The target was 7,8-dihydroneopterin aldolase from Alphaproteobacteria.

Target sequence: MGMGLNFANADKNERHVFIHGMKLKASIGIFDHEKARKQMIIIDVDLVVDDVPHDDDIENVVNYKLIVEDIEAYVEAGHVLLVEAMAEKIADICLKDEKVKRALVKIEKPEAFIHVGGVGVAVERCRD

Starting nanobody, numbered sequentially like the target: EVQLVESGGGLVQAGGSLRLSCVASGITLENAVTAWYRQPPGNERDWVATIGSYITMEADSVKGRFTVSRDNAKNTLYLQMNSLEPEDTATYYCWDFKNKIWGQGTLVTVSS

Predicted structure:
């Protein structure tokens, strides 16, 4: 199921920016074995930003490199109990860029169950 | 060449405060993700705090007592440590995520 392309509305002059398939090793979960070792997670981020003229200037667009780097640092720090908390924090990181109007963050734990491709959560946050 | 140089460590009484500095060269901290870690005697390095373009985070064990910040004009990362406890005794290191470079560390000793 794809999140993303139905996300931005051209009638509202919106642009969709995305970071998909971001694979990281994370210390996450409530169980003792999860606290003892990192597991792979997959992060998808979909952002709605204003579709303003960029004039081929990096300063006029969302710098997803800075967002990716902050997400990587957040995930590498400490242990997070709930995937919901991680997804919410990542959405907050994205919204600190003033150009971002809305952030949808999906986190998947593909190693949680042998017979399941993955379990996870998606959260959406909007700028007020 | 990338270098990180920590300073400001020393001996301090429990309940006291100390400000650590990490001066960077070869990178511009404004666009970097950098962190403080600490290594208590005989233990592994533990994450303390991170500052990036959009995040400022402190570990739960130090939240409310330690604050990470930076001065972009001086290209310097800071760790303000308040209400110090003996378990805060450690060598404190700064870390640059992109280049995977550690500083040399500065020792903080908190006495009872």
């Amino acid at each position: 199921m794809g999140m993303g392309l139905n996300f931005a509305n051209a009638d509202k002059n919106e642009r969709h920016v995305f970071i998909h398939g971001m694979k990281l090793k994370a210390s996450i979960g409530i169980f003792d074995h999860e606290k003892a070792r990192k597991q792979m997670i997959i992060i998808d981020v979909d952002l709605v930003v204003d579709d303003v003229p960029h004039d081929d200037d990096i300063e006029n667009v969302v710098n997803y490199k800075l967002i990716v780097e902050d997400i990587e640092a957040y995930v590498e720090a400490g242990h997070v109990l709930l995937v919901e908390a991680m997804a919410e924090k990542i959405a907050d990181i994205c919204l600190k860029d003033e150009k971002v109007k809305r952030a949808l963050v999906k986190i998947e734990k593909p190693e949680a169950f042998i017979h399941v491709g993955g379990v996870g959560v998606a959260v959406e946050r909007c700028r007020d | 060449e990338v270098q990180l140089v920590e300073s400001g460590g020393g001996l301090v009484q429990a309940g006291g405060s100390l400000r650590l500095s990490c001066v960077a060269s070869g990178i511009t901290l404004e666009n970097a993700v950098t962190a403080w870690y600490r290594q208590p005697p005989g233990n592994e390095r533990d994450w303390v705090a991170t500052i990036g373009s959009y995040i400022t985070m402190e570990a739960d064990s130090v939240k409310g007592r330690f604050t990470v910040s930076r001065d972009n004009a001086k290209n310097t990362l800071y760790l303000q440590m308040n209400s110090l406890e003996p378990e805060d005794t450690a060598t404190y290191y700064c870390w640059d995520f992109k280049n995977k470079i550690w500083g040399q560390g500065t020792l903080v000793t908190v006495s009872s």

All structures and effects reported here come from computational prediction, and none was measured.

The first candidate made the edit V33K in CDR1 of the starting design, where the valine rested against target E69 and A73. Predicted binding was impaired, so the template, meaning the best design so far, stayed as it was. The lysine formed salt bridges with target E69 and D70 and eased an approach between like charges, binder K98 and target K65, but lost A73. A compact nonpolar contact may have been worth more here than charge pairing.

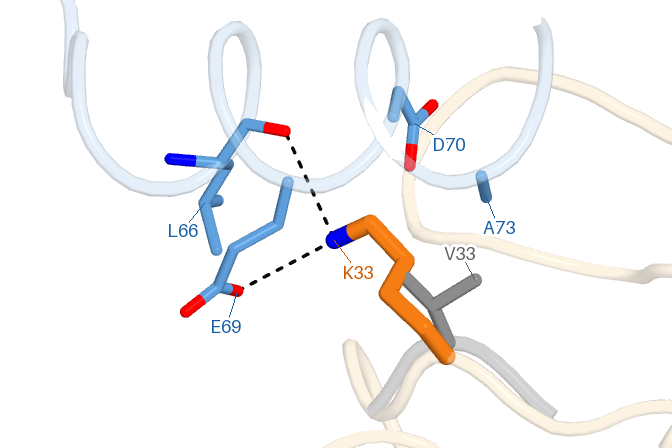
The edit V33K beside target L66, E69, D70 and A73, with the old side chain gray, the new one orange and target residues blue. Throughout, dashed lines are the polar contacts of just the one model drawn; the text follows the consensus of the predictions, so the two can differ.

In CDR2, I55L replaced an isoleucine that lay against target D70 and I93 and hydrogen bonded to D70 through its backbone. Modelled affinity increased, and this candidate became the template. Leucine kept those interactions and also reached target A73 and Y74. Branching one carbon farther from the backbone probably let it cover more of this helical surface.

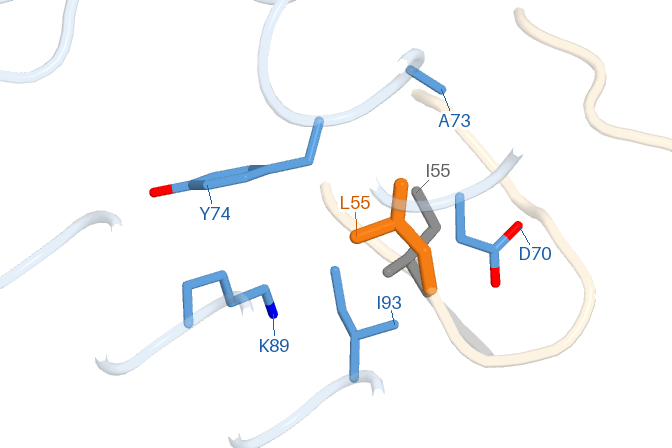
The edit I55L with target D70, A73, Y74, K89 and I93.

Binder Y54 contacted target L66, I67, I93, K96 and D97, with a hydrogen bond to D97 and another from its backbone to D70. Introducing Y54R was predicted to lower binding sharply, and no reliable bound arrangement emerged. A flexible, positive side chain was presumably a poor substitute for a ring among nonpolar residues and beside K96.

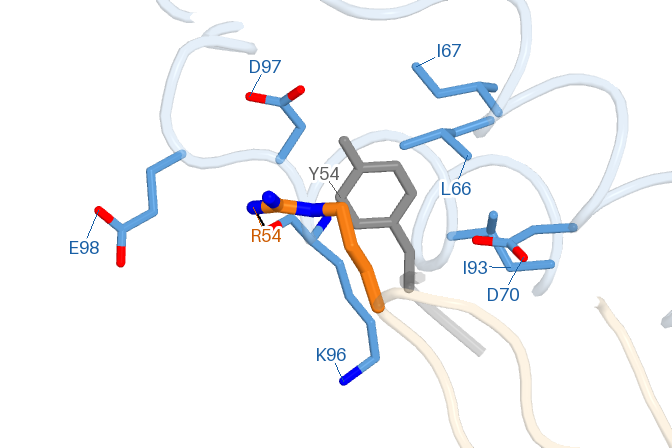
The edit Y54R with target L66, I67, D70, I93, K96, D97 and E98.

The binder was next changed by G52S, at a CDR2 glycine that only grazed target D70. What followed was a large impairment of predicted binding. The model could not place this candidate with confidence, leaving no contacts to explain the loss, although glycine's slight contact may have concealed a lack of room.

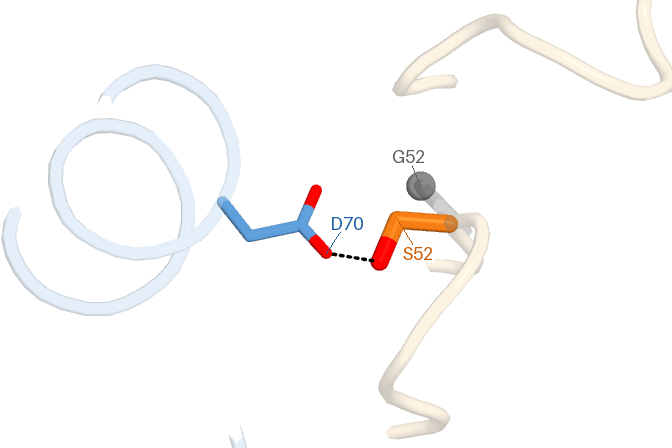
The edit G52S beside target D70.

Y54A removed the ring that lay between target L66 and I67 on one side and I93, K96 and D97 on the other. Computed affinity fell far below the template's. Alanine retained the backbone bond to D70 and touched I93 and K96, but lost L66, I67 and D97, while binder L55 came away from I93. The ring seemed both to fill this site and to support its neighbor.

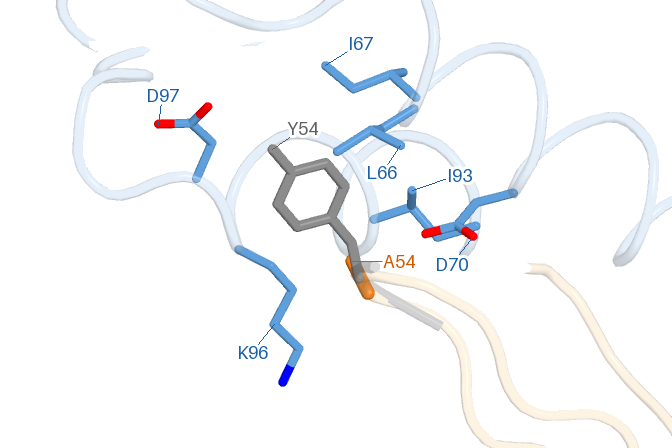
The edit Y54A with target L66, I67, D70, I93, K96 and D97.

G52A added just a methyl group where the glycine skimmed target D70. This was predicted to lower binding. Alanine made fuller contact with D70, but binder L55 no longer packed against D70 or I93. The new contact apparently came at the cost of how the rest of the loop sat.

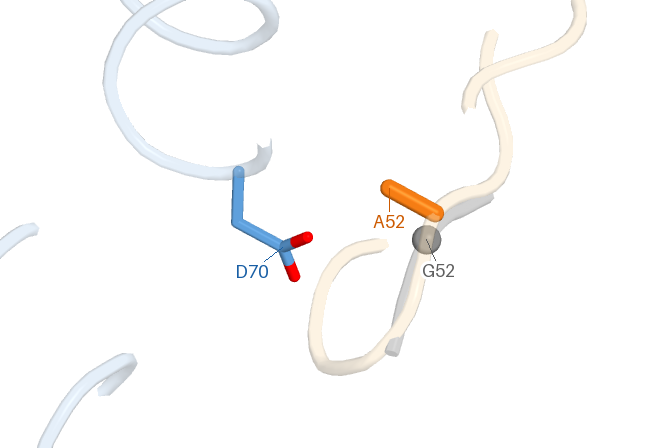
The edit G52A beside target D70.

The edit L55G removed the side chain that covered target D70, A73, Y74 and I93. Predicted binding suffered badly. Glycine only brushed D70, without the backbone hydrogen bond, and binder M57 lost target A77. The leucine had probably been holding this stretch of CDR2 against the helix.

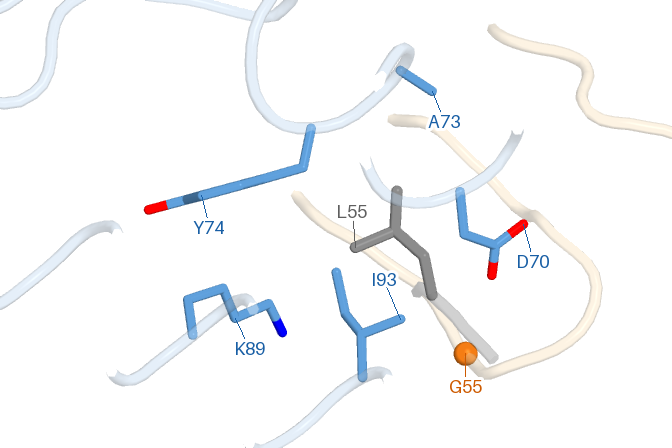
The edit L55G with target D70, A73, Y74, K89 and I93.

Another candidate carried G52N, putting an amide where the glycine had scarcely met target D70. Modelled affinity dropped steeply relative to the template, and no dependable complex was obtained. Asparagine can donate hydrogen bonds to a carboxylate, but its bulk likely mattered more.

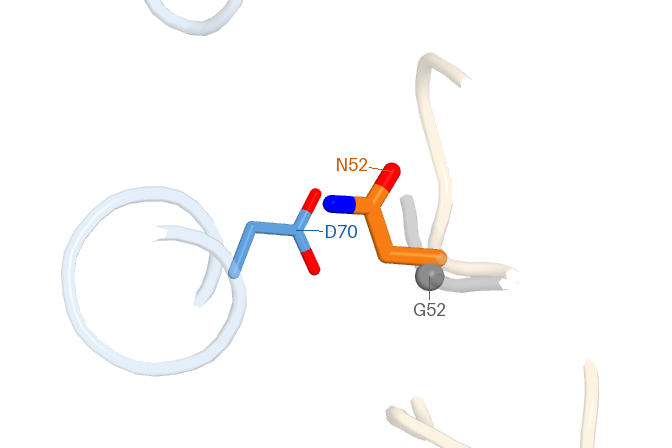
The edit G52N, laid onto the template's pose, beside target D70.

Y54S kept a hydroxyl group but dropped the ring that reached target L66, I67, I93, K96 and D97. It was expected to lower binding greatly, and the model found no convincing placement. Serine was probably too short either to fill the site or to put its hydroxyl where tyrosine's had been.

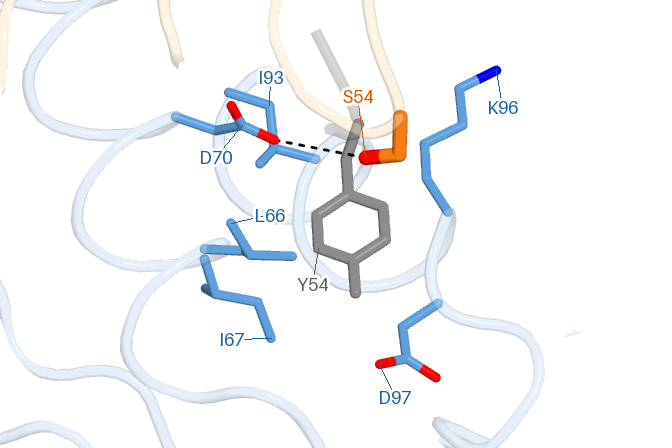
The edit Y54S with target L66, I67, D70, I93, K96 and D97.

The binder was then changed by G52Y, placing an aromatic ring at the glycine's glancing contact with target D70. A severe impairment of predicted binding followed, with no trustworthy bound structure. A position that had not accommodated a methyl group well was unlikely to have room for tyrosine.

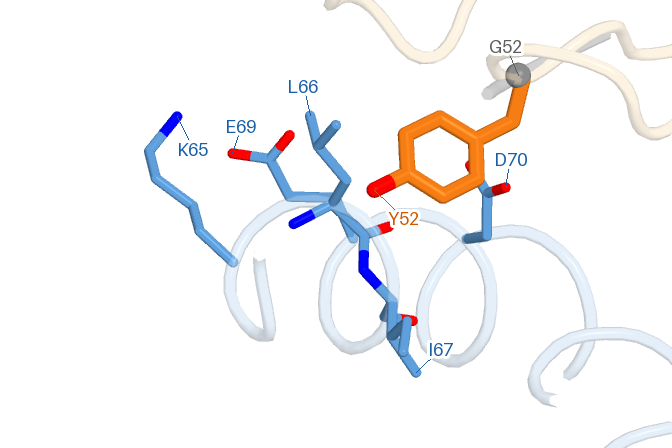
The edit G52Y, laid onto the template's pose, with target K65, L66, I67, E69 and D70.

In CDR3, F97R replaced a phenylalanine that leaned on target E72, A73 and E76. Computed affinity increased, and this candidate became the template, carrying L55 with it. Arginine gave up A73 but formed salt bridges with both E72 and E76. These glutamates lay one helical turn apart, and a long, positive side chain likely suited them better than a nonpolar ring.

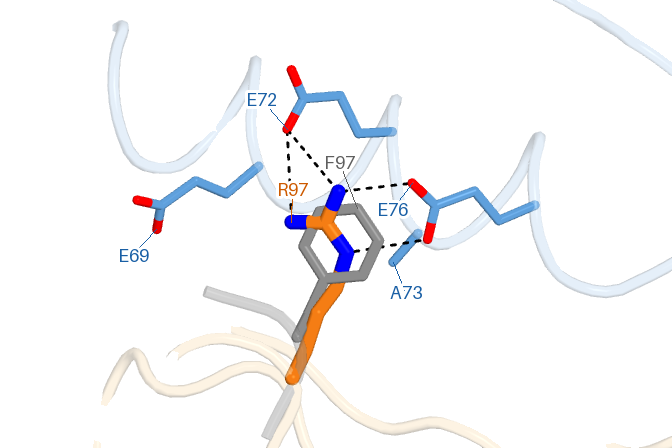
The edit F97R with target E69, E72, A73 and E76.

Y54F removed only the hydroxyl of the binder tyrosine, which hydrogen bonded to target D97. The prediction left binding about the same, and the template kept Y54. Phenylalanine lost that bond but preserved the contacts with target L66, I67, I93, K96 and D97 and the backbone bond to D70. This suggested that the ring supplied most of the position's value.

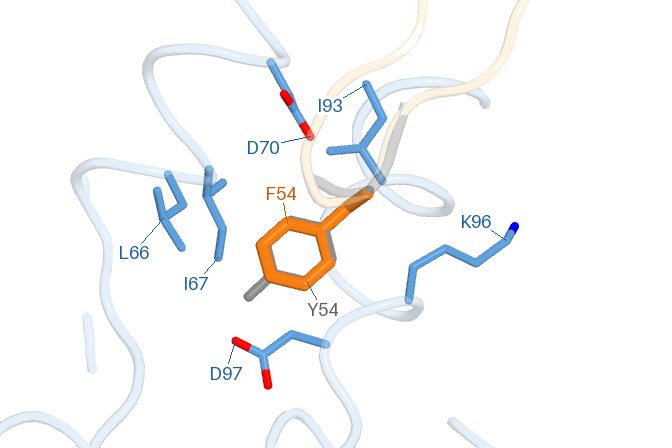
The edit Y54F with target L66, I67, D70, I93, K96 and D97.

Y54H put a smaller, more polar ring in the space tyrosine occupied among target L66, I67, I93, K96 and D97. The predicted effect was impairment. Histidine held on to I93, K96, D97 and the backbone bond to D70, but lost L66, I67 and the hydrogen bond to D97. Since phenylalanine had managed without that bond, the missing nonpolar contacts were the likelier cause.

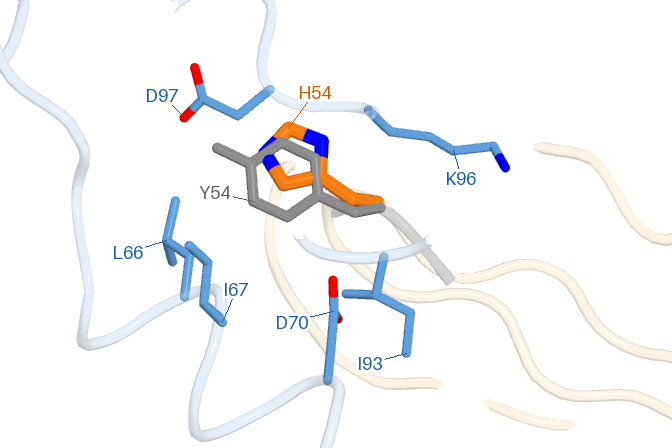
The edit Y54H with target L66, I67, D70, I93, K96 and D97.

G52S was tried again, now on the template containing R97, where the glycine still made only faint contact with target D70. Modelled affinity decreased greatly. This time there were contacts to inspect: serine hydrogen bonded to D70, while the backbone of binder L55 lost its bond to the same residue. The added side chain appeared to displace a more useful interaction.

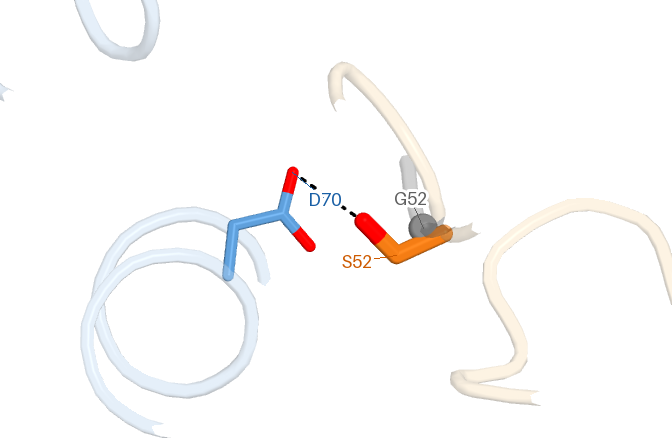
The edit G52S, in the design containing R97, beside target D70.

G52K placed a positive charge where the glycine passed close to target D70. Introducing it was predicted to lower binding drastically, and the model settled on no credible complex. Opposite charges presumably could not make up for the lack of space suggested by the other edits here.

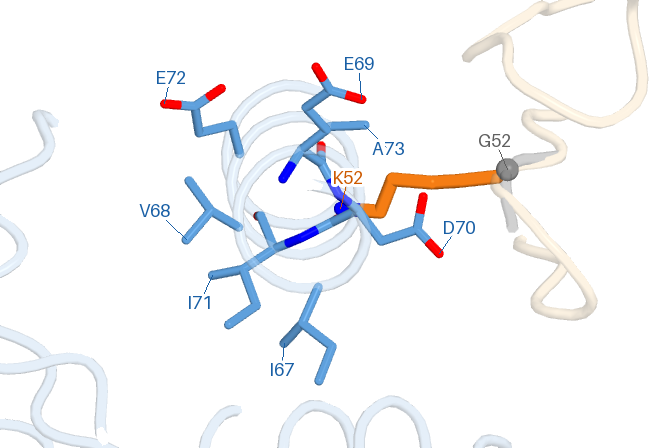
The edit G52K, laid onto the template's pose, with target I67, V68, E69, D70, I71, E72 and A73.

Farther along CDR2, the binder was changed by M57V, shortening a side chain that touched target Y74 and A77. Predicted binding was enhanced, and V57 joined L55 and R97 in the template. Valine kept Y74 and lost A77, so its contacts did not explain the gain. A less flexible, beta-branched residue may have steadied this part of the binder.

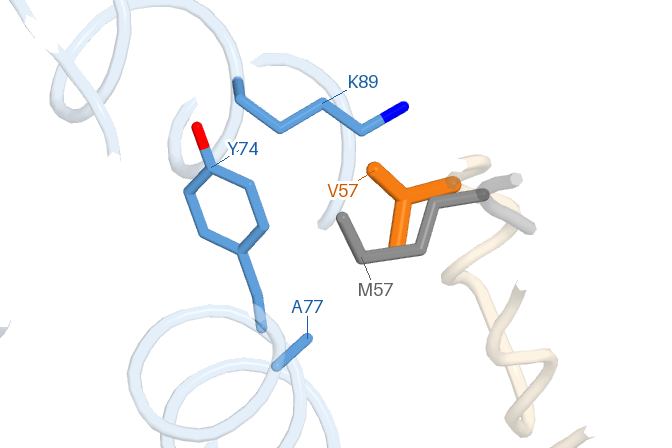
The edit M57V with target Y74, A77 and K89.

L55G was revisited on this template, where the leucine still spanned target D70, A73, Y74 and I93 and bonded to D70 through its backbone. Computed affinity fell far short of the template's. Glycine merely grazed target D70 and K96, binder N31 lost target L66, and binder Y54 lost target I93. The backbone bond to target K89 passed from binder T56 to E58, and binder R97 picked up target A73. These shifts suggested that the interface slipped without the leucine to anchor it.

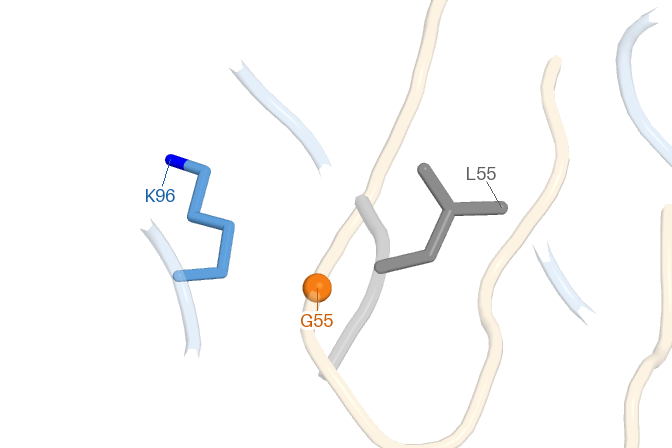
The edit L55G, with the old binder laid onto the new pose, near target K96.

The best design overall combined I55L, F97R and M57V. Its predicted binding was far better than the starting design's, and its interface was modelled with confidence.

Final sequence: EVQLVESGGGLVQAGGSLRLSCVASGITLENAVTAWYRQPPGNERDWVATIGSYLTVEADSVKGRFTVSRDNAKNTLYLQMNSLEPEDTATYYCWDRKNKIWGQGTLVTVSS

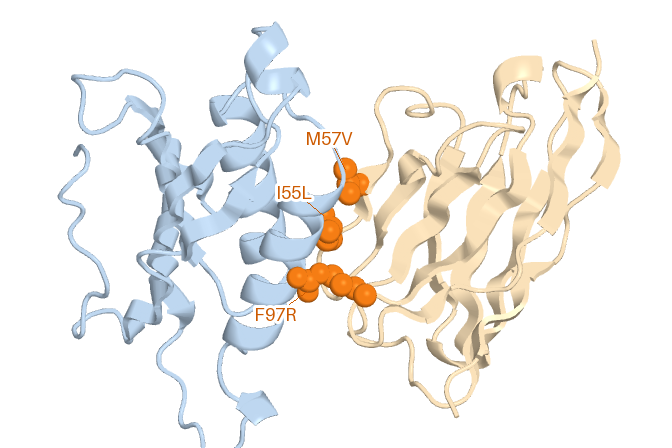
The whole final complex, with the target pale blue, the binder pale orange and the side chains that differ from the start as orange spheres.

On this largely helical face of the target, the predictions favored an interface carried by CDR2. Binder position 54 needed a large, mostly nonpolar ring, tyrosine or phenylalanine, against target L66, I67, I93 and K96; small, polar or positive replacements fared worse. Position 55 preferred leucine, reaching target A73, Y74 and I93, and could not spare its side chain. Position 57 did better with valine than methionine beside target Y74. Around these, the backbones of binder S53, Y54 and L55 bonded to target D70 and that of T56 to K89, while binder N31 contacted target L66 and framework W47 met A77 and G78.

The predictions also favored leaving target D70 to the binder's backbone. That meant keeping glycine at binder position 52, where every side chain tried was detrimental, even one that bonded to D70. Positive charge was favored at binder position 97, as an arginine bridging target E72 and E76, but was best avoided at 52 and 54, and at 33, where valine against target E69 and A73 outperformed a salt-bridging lysine.